# A two-helix interface on a Bradyrhizobium 2TM effector domain

A phenylalanine touched by both binding helices of an 81-residue minibinder is the landmark of this site. It belongs to the target, a SMODS and SLOG-associating 2TM effector domain-containing protein from Bradyrhizobium. All structures and binding effects here are computed, not measured.

Target: MNQQRIFWDELVTSRRDARYVDLYLARTELIDRCLKGFIAIAASSSIAGWAIIKEYSFVWAAVVAGSQVLQVVKEYLPYKTRLRALTVLSQDLNAISLSAENHWYKVCTGTLYDDDIHDLRFDLKQRKLAALQKAFPSAGLPQNKKLEERAERETLDYFAIYTREET

Starting binder: SSEEERSRKLRVIFVISVAKPFFSFFTAIVNIVIDDELEIIDSSGGNDEDRRRLKRIREIVQILQEVFEAQSREEIRKALR

Modelled complex:
Amino acid sequence: MNQQRIFWDELVTSRRDARYVDLYLARTELIDRCLKGFIAIAASSSIAGWAIIKEYSFVWAAVVAGSQVLQVVKEYLPYKTRLRALTVLSQDLNAISLSAENHWYKVCTGTLYDDDIHDLRFDLKQRKLAALQKAFPSAGLPQNKKLEERAERETLDYFAIYTREET
Amino acid sequence: SSEEERSRKLRVIFVISVAKPFFSFFTAIVNIVIDDELEIIDSSGGNDEDRRRLKRIREIVQILQEVFEAQSREEIRKALR
């Protein structure tokens, strides 16, 4: 019923979505670095000397076997494409969130009619849908409950100033 | 000499003690990656063949971890003998 309140809810949601994608991207980048680090260690010539030492040869065999598992797993992991898509989505969602925050200034000053506020909110929704479809056209955005909860907390903390404002 | 034998035994125990957490970290990372990919396949209504292959790879990684741990215990037991 209240268009200002509905717009505020969309603003909060847009920032929460942007925070989630930022956190998911950071986690994916960390995992990528860990995998590359392991592959680099497995390719080290220092471990090859362990193959001839009887007591350690099973360690060398395990590292080699793990390296082979990683090579097979990489065929099912479009991580380069996924990192690129997440980066673009992060940029798009943060731009949408900033735009919504800028429009909120106009919405809260009461200079806009309810029809104008509705149109602004709908435009933000359309931009968000377009950004999501561009980044994940056939698969949905992966959901991670821990990251969703963290994004929610960070968003509420960001807007806490507005909710604690005095008279 | 007996000092050389003790030094060799201590070196084996030390090397295995460092290798265990390293390999456990590796298996944890691989499991995280496979779980993420399985969630994506499930949410997209995805390819059953890819799902089965990833689950098989996770089973192989589990077996490798179990074999590594069993061999680690055996080599430490030999070194303490």

Each trial mutates the incumbent, the best design so far. Mutations are always in the binder, and the residues they contact are the target's.

## Along both binder helices

Trial 1 is V15P/I32L/E75F. V15 packs on target W50 and Y56, I32 grazes R27 and I31, and E75 lies against F58. Applied to the incumbent, the set is predicted to strongly disfavor binding. No reliable pose emerges. Proline may disrupt helix 1, though its effect is not isolated.

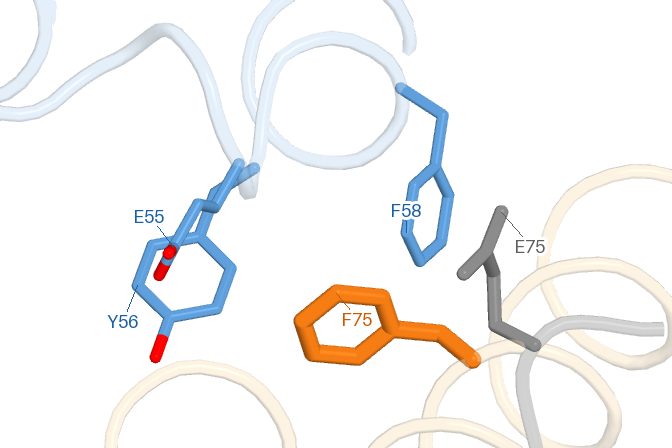
E75F near target E55, Y56 and F58, with the old side chain gray, the new one orange and target residues blue. Dashes in these pictures mark polar contacts in a single prediction; the description keeps to bonds found in a majority of the models.

Trial 2 is R11I/F22M/I40F. R11 brushes target Y56, F22 packs on F38 and I41, and I40 on P142. Predicted binding deteriorates. The placement is too uncertain for contacts to explain why.

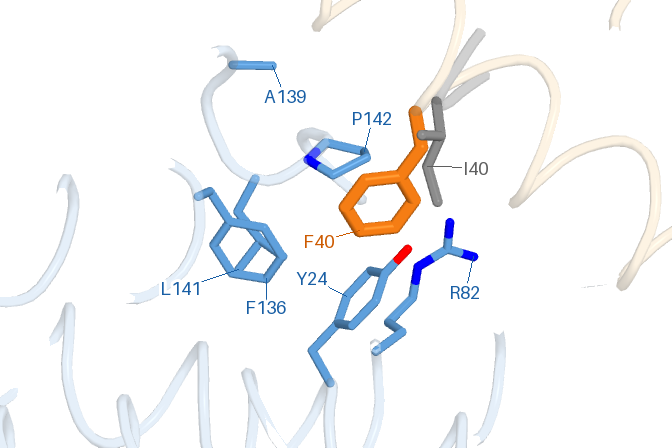
I40F near target Y24, R82 and P142.

Trial 3, I16T/F23Y/I57V, changes residues resting on target F58, A62 and V73, respectively. The computed verdict is an impaired binder, without a dependable pose. Added hydroxyls and a shorter side chain may suit these nonpolar partners poorly.

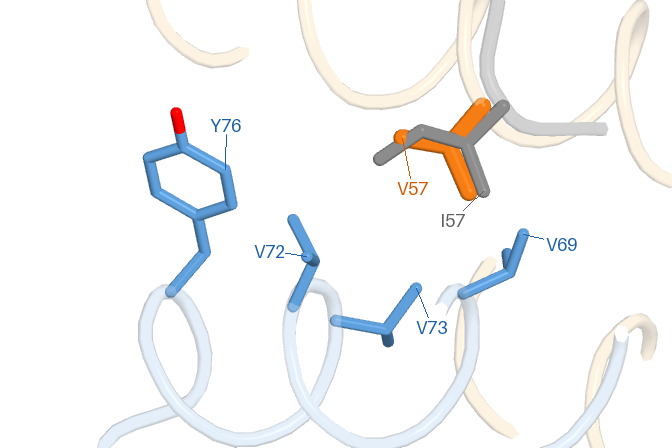
I57V near target V72, V73 and Y76.

Trial 4 is V15F/I16F/D36F. V15 and I16 cover target W50, Y56 and F58, while D36 forms a salt bridge with R27. The variant is expected to bind far less tightly than the incumbent. Its pose is unresolved, but crowding and the lost charge are plausible causes.

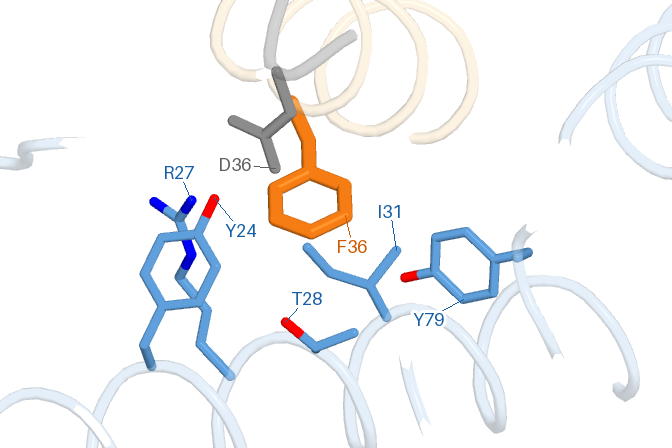
D36F near target Y24, R27 and Y79.

Trial 5 is V12M/F23M/I60Y. V12 packs on target E55 and Y56, F23 on A62, and I60 skims V69. The model expects diminished binding. M23 keeps A62 and Y60 packs on V69, but M12 finds no stable partner, and binder V15 and I16 lose their aromatic contacts. Loosening of this end of helix 1 may outweigh the gains.

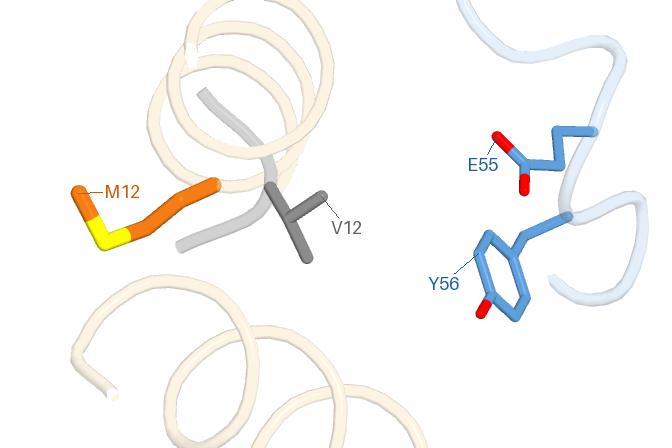
V12M near target E55 and Y56.

## The proline loop and the helical face

Trial 6 is I29T/I40F/S43L. I29 packs on target L35, I40 on P142, and S43 has no lasting contact. Predicted binding is stronger than the incumbent's, and all three mutations carry forward. T29 makes only light contact, but F40 spans Y24, R82 and P142, and L43 covers G140, L141 and P142. Larger hydrophobes probably bury more of this loop. I40F also appears in the losing trial 2, so its companions matter.

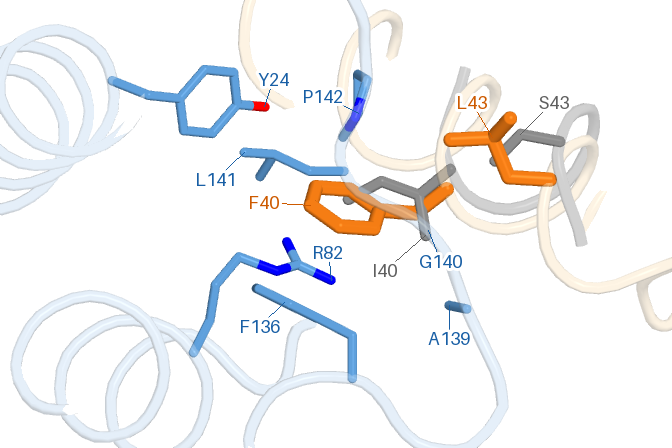
I40F/S43L near target Y24, R82 and G140 to P142.

Trial 7 is F22Y/S72N. F22 sits on target F38 and I41, and S72 on F58. The pair is predicted to disfavor binding. Y22 adds V63, but N72 scarcely reaches F58, and binder R8 and V12 lose their hold on target E55. The hydroxyl may fit poorly among nonpolar neighbors and shift the helix.

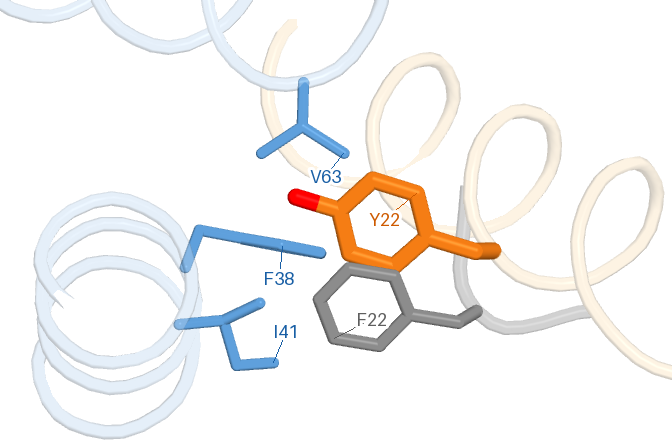
F22Y near target F38, I41 and V63.

Trial 8 is D36S/E39V/F68L. D36 pairs with target R27, E39 packs on P142, and F68 spans F58, V59 and A62. Modelled binding deteriorates sharply, and no trustworthy pose remains. Removing the salt bridge or the broad ring could each contribute.

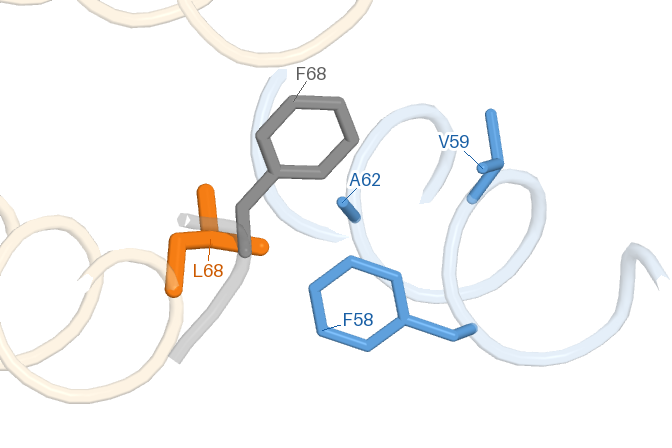
F68L near target F58, V59 and A62.

Trial 9 is R11Y/V15K/F25V. R11 brushes target Y56, V15 packs on W50 and Y56, and F25 on C34. The predicted verdict is a severely impaired binder. Y11 reaches I53 and V25 meets F38, but K15 only grazes S57, and binder V12 loses E55 and Y56. With trials 1 and 4, this suggests that position 15 needs a compact, nonpolar residue compatible with a helix.

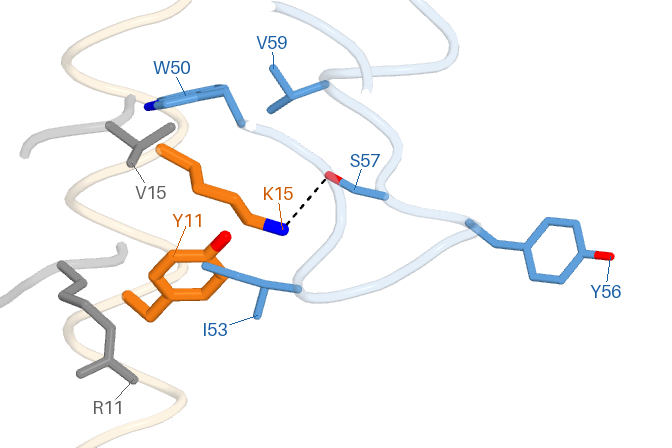
V15K/R11Y near target W50, I53, Y56 and S57.

## Around target L77 and Y76

Trial 10 is I32V/V33A. I32 lightly touches target R27 and I31, while V33 packs on L35 and L77. The variant is predicted to bind more tightly and becomes the incumbent. Both new side chains make only glancing contacts, while binder I57 gains target Y76. Trimming may let the helices settle closer, though the contacts explain little.

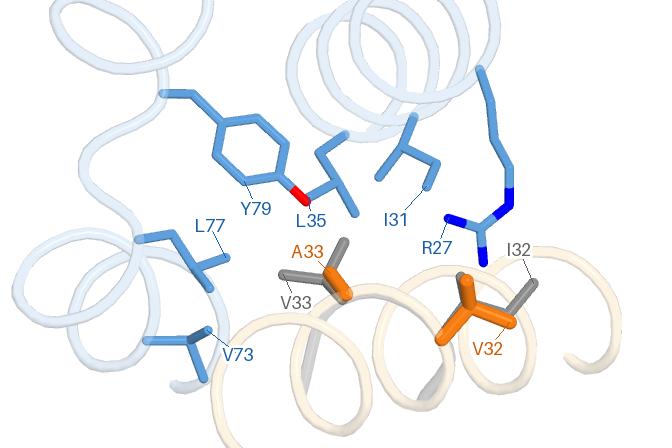
V33A/I32V near target I31, L35 and L77.

Trial 11 is D48P/R53K/I57L. D48 has no regular partner, R53 packs on and hydrogen-bonds to target Y76, and I57 meets V73 and Y76. The model expects improved binding, so all three are kept. P48 stays clear of the target, and K53 retains the packing without the hydrogen bond. L57 adds V72, and binder I60 and L64 gain V69. Leucine's shape may seat helix 2 better, whereas valine here was part of a losing set.

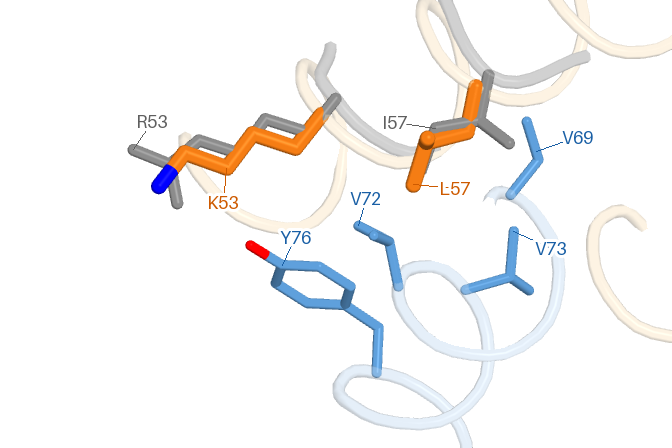
I57L/R53K near target V72, V73 and Y76.

## From the aromatic cluster to the arginines

Trial 12 is V12I/I16A/V61A. V12 packs on target E55 and Y56, I16 on F58, and V61 skims V69. Computed binding is weaker than the incumbent's. I12 keeps only E55, neither alanine holds a contact, and binder V15 loses W50. Thinner cover over the aromatic cluster is a likely cause.

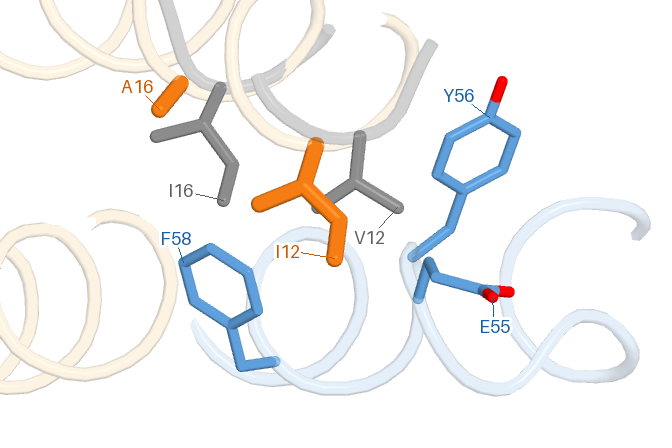
V12I/I16A near target E55, Y56 and F58.

Trial 13 is F26M/K53G/E75Q. F26 packs on target F38, G66 and L70, K53 on Y76, and E75 on F58. The set is predicted to be binding-neutral and is not adopted. M26 meets L35 and F38, G53 hardly touches Y76, and Q75 keeps F58. Binder V30 picks up L70, perhaps compensating for the missing ring.

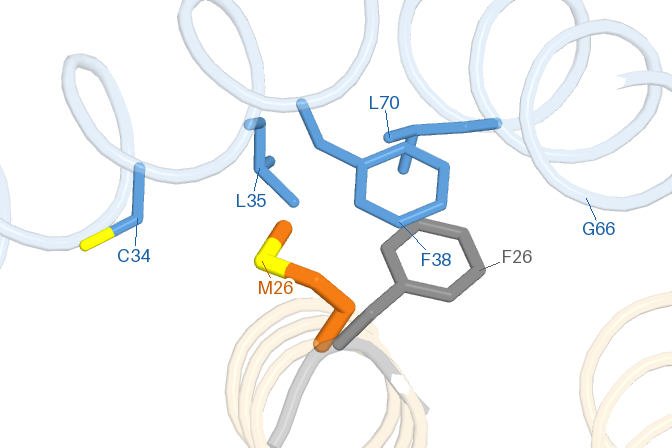
F26M near target L35, F38 and L70.

Trial 14 is E39A/R52K. E39 rests on target P142, and R52 has no consistent contact. Predicted binding deteriorates. A39 still touches P142 and K52 remains free, yet far away, binder R8 and V12 lose E55 and V15 loses W50. The local contacts do not account for this.

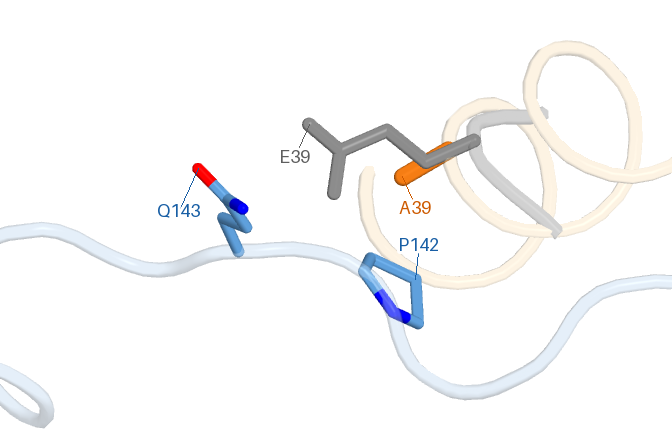
E39A near target P142 and Q143.

Trial 15 is A19S/I34L/L64Q. A19 packs on target V59, I34 on V73, and L64 on A65 and V69. The computed verdict is a roughly equivalent binder, so the incumbent stays. All of that packing survives, and Q64 adds a hydrogen bond to the A65 backbone, which may offset the cost of burying an amide.

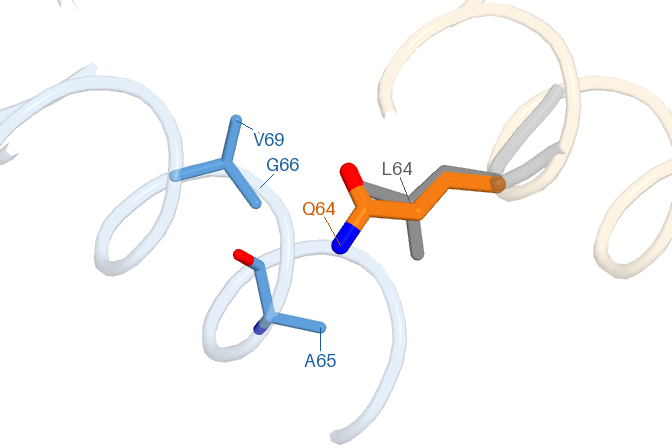
L64Q near target A65, G66 and V69.

Trial 16 is V12L/K20I/E75K. V12 touches target E55 and Y56, K20 has no steady partner, and E75 lies on F58. The variant is expected to bind about as well as the incumbent, which is retained. L12 keeps both partners, unlike methionine or isoleucine earlier, and I20 stays off the target. K75 still packs on F58, suggesting that charge matters little there.

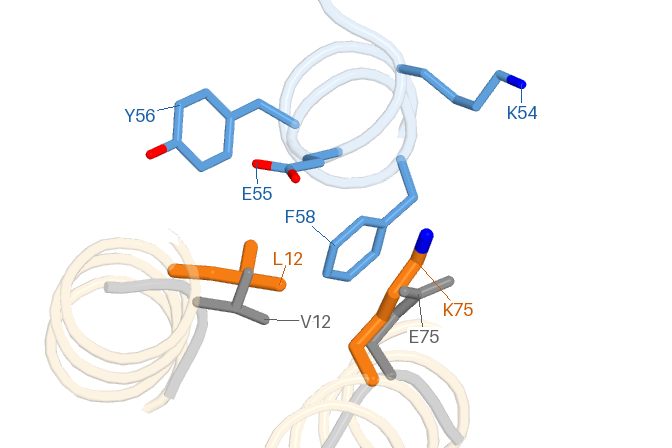
V12L/E75K near target E55, Y56 and F58.

Trial 17 is D36N/E37Q/L54E. D36 forms a salt bridge with target R27, E37 forms one with R82 while packing on L77 and P78, and L54 rests on Y76. The model expects greatly diminished binding. N36 hydrogen-bonds to Y24 and Y79, Q37 to R82, and binder E39 takes over R27. E54 barely reaches Y76, and binder L57 loses V72. Neutral amides probably replace the ion pairs poorly, and the new charge may unsettle helix 2.

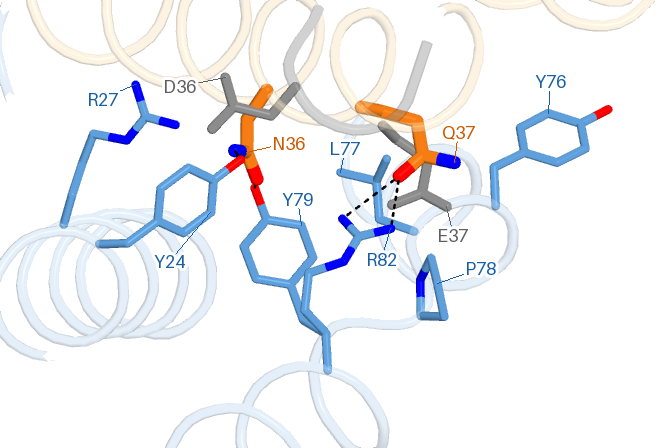
D36N/E37Q near target Y24, R27, Y79 and R82.

## The whole interface

The overall best design comes from trial 11 and carries I29T/I32V/V33A/I40F/S43L/D48P/R53K/I57L. It is predicted to bind far better than the start, with a confidently modelled interface.

Final binder: SSEEERSRKLRVIFVISVAKPFFSFFTATVNVAIDDELEFIDLSGGNPEDRRKLKRLREIVQILQEVFEAQSREEIRKALR

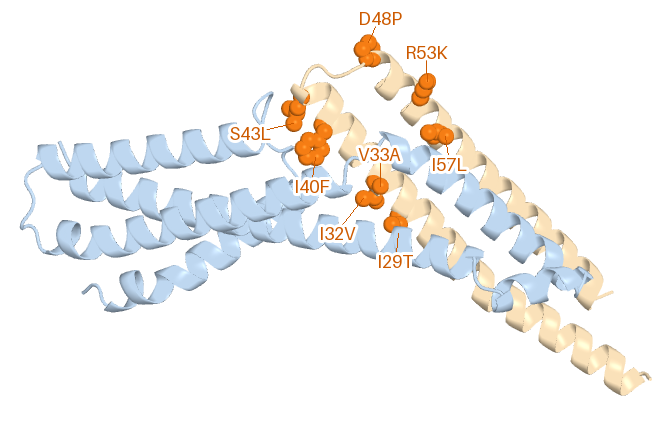
The final complex, with the target pale blue, the binder pale orange and side chains that differ from the start as orange spheres.

The predictions favor a long hydrophobic interface with a few ion pairs, although no mutation is tested alone. On helix 1, they favor medium-sized aliphatic residues at binder 12, 15 and 16, covering target W50, Y56 and F58. Binder F22 and a phenylalanine or methionine at 26 cover target F38. Small residues suit binder 32 and 33, and large hydrophobes suit 40 and 43 against the target's P142 loop. Binder acids D36 and E37 face target R27 and R82, and binder R8 pairs with target E55.

On helix 2, the predictions favor leucines at binder 54 and 57 against target Y76, with L57 also reaching V72 and V73, and phenylalanine at 68 over target F58, V59 and A62. Binder 19, 53, 64 and 75 appear more forgiving.

The changes to avoid are those recurring in sets predicted to bind worse: proline, a ring or a charge at binder 15, smaller or aromatic replacements for I16, substitutions at F22 or F23, and loss of the acid at 36 or 39.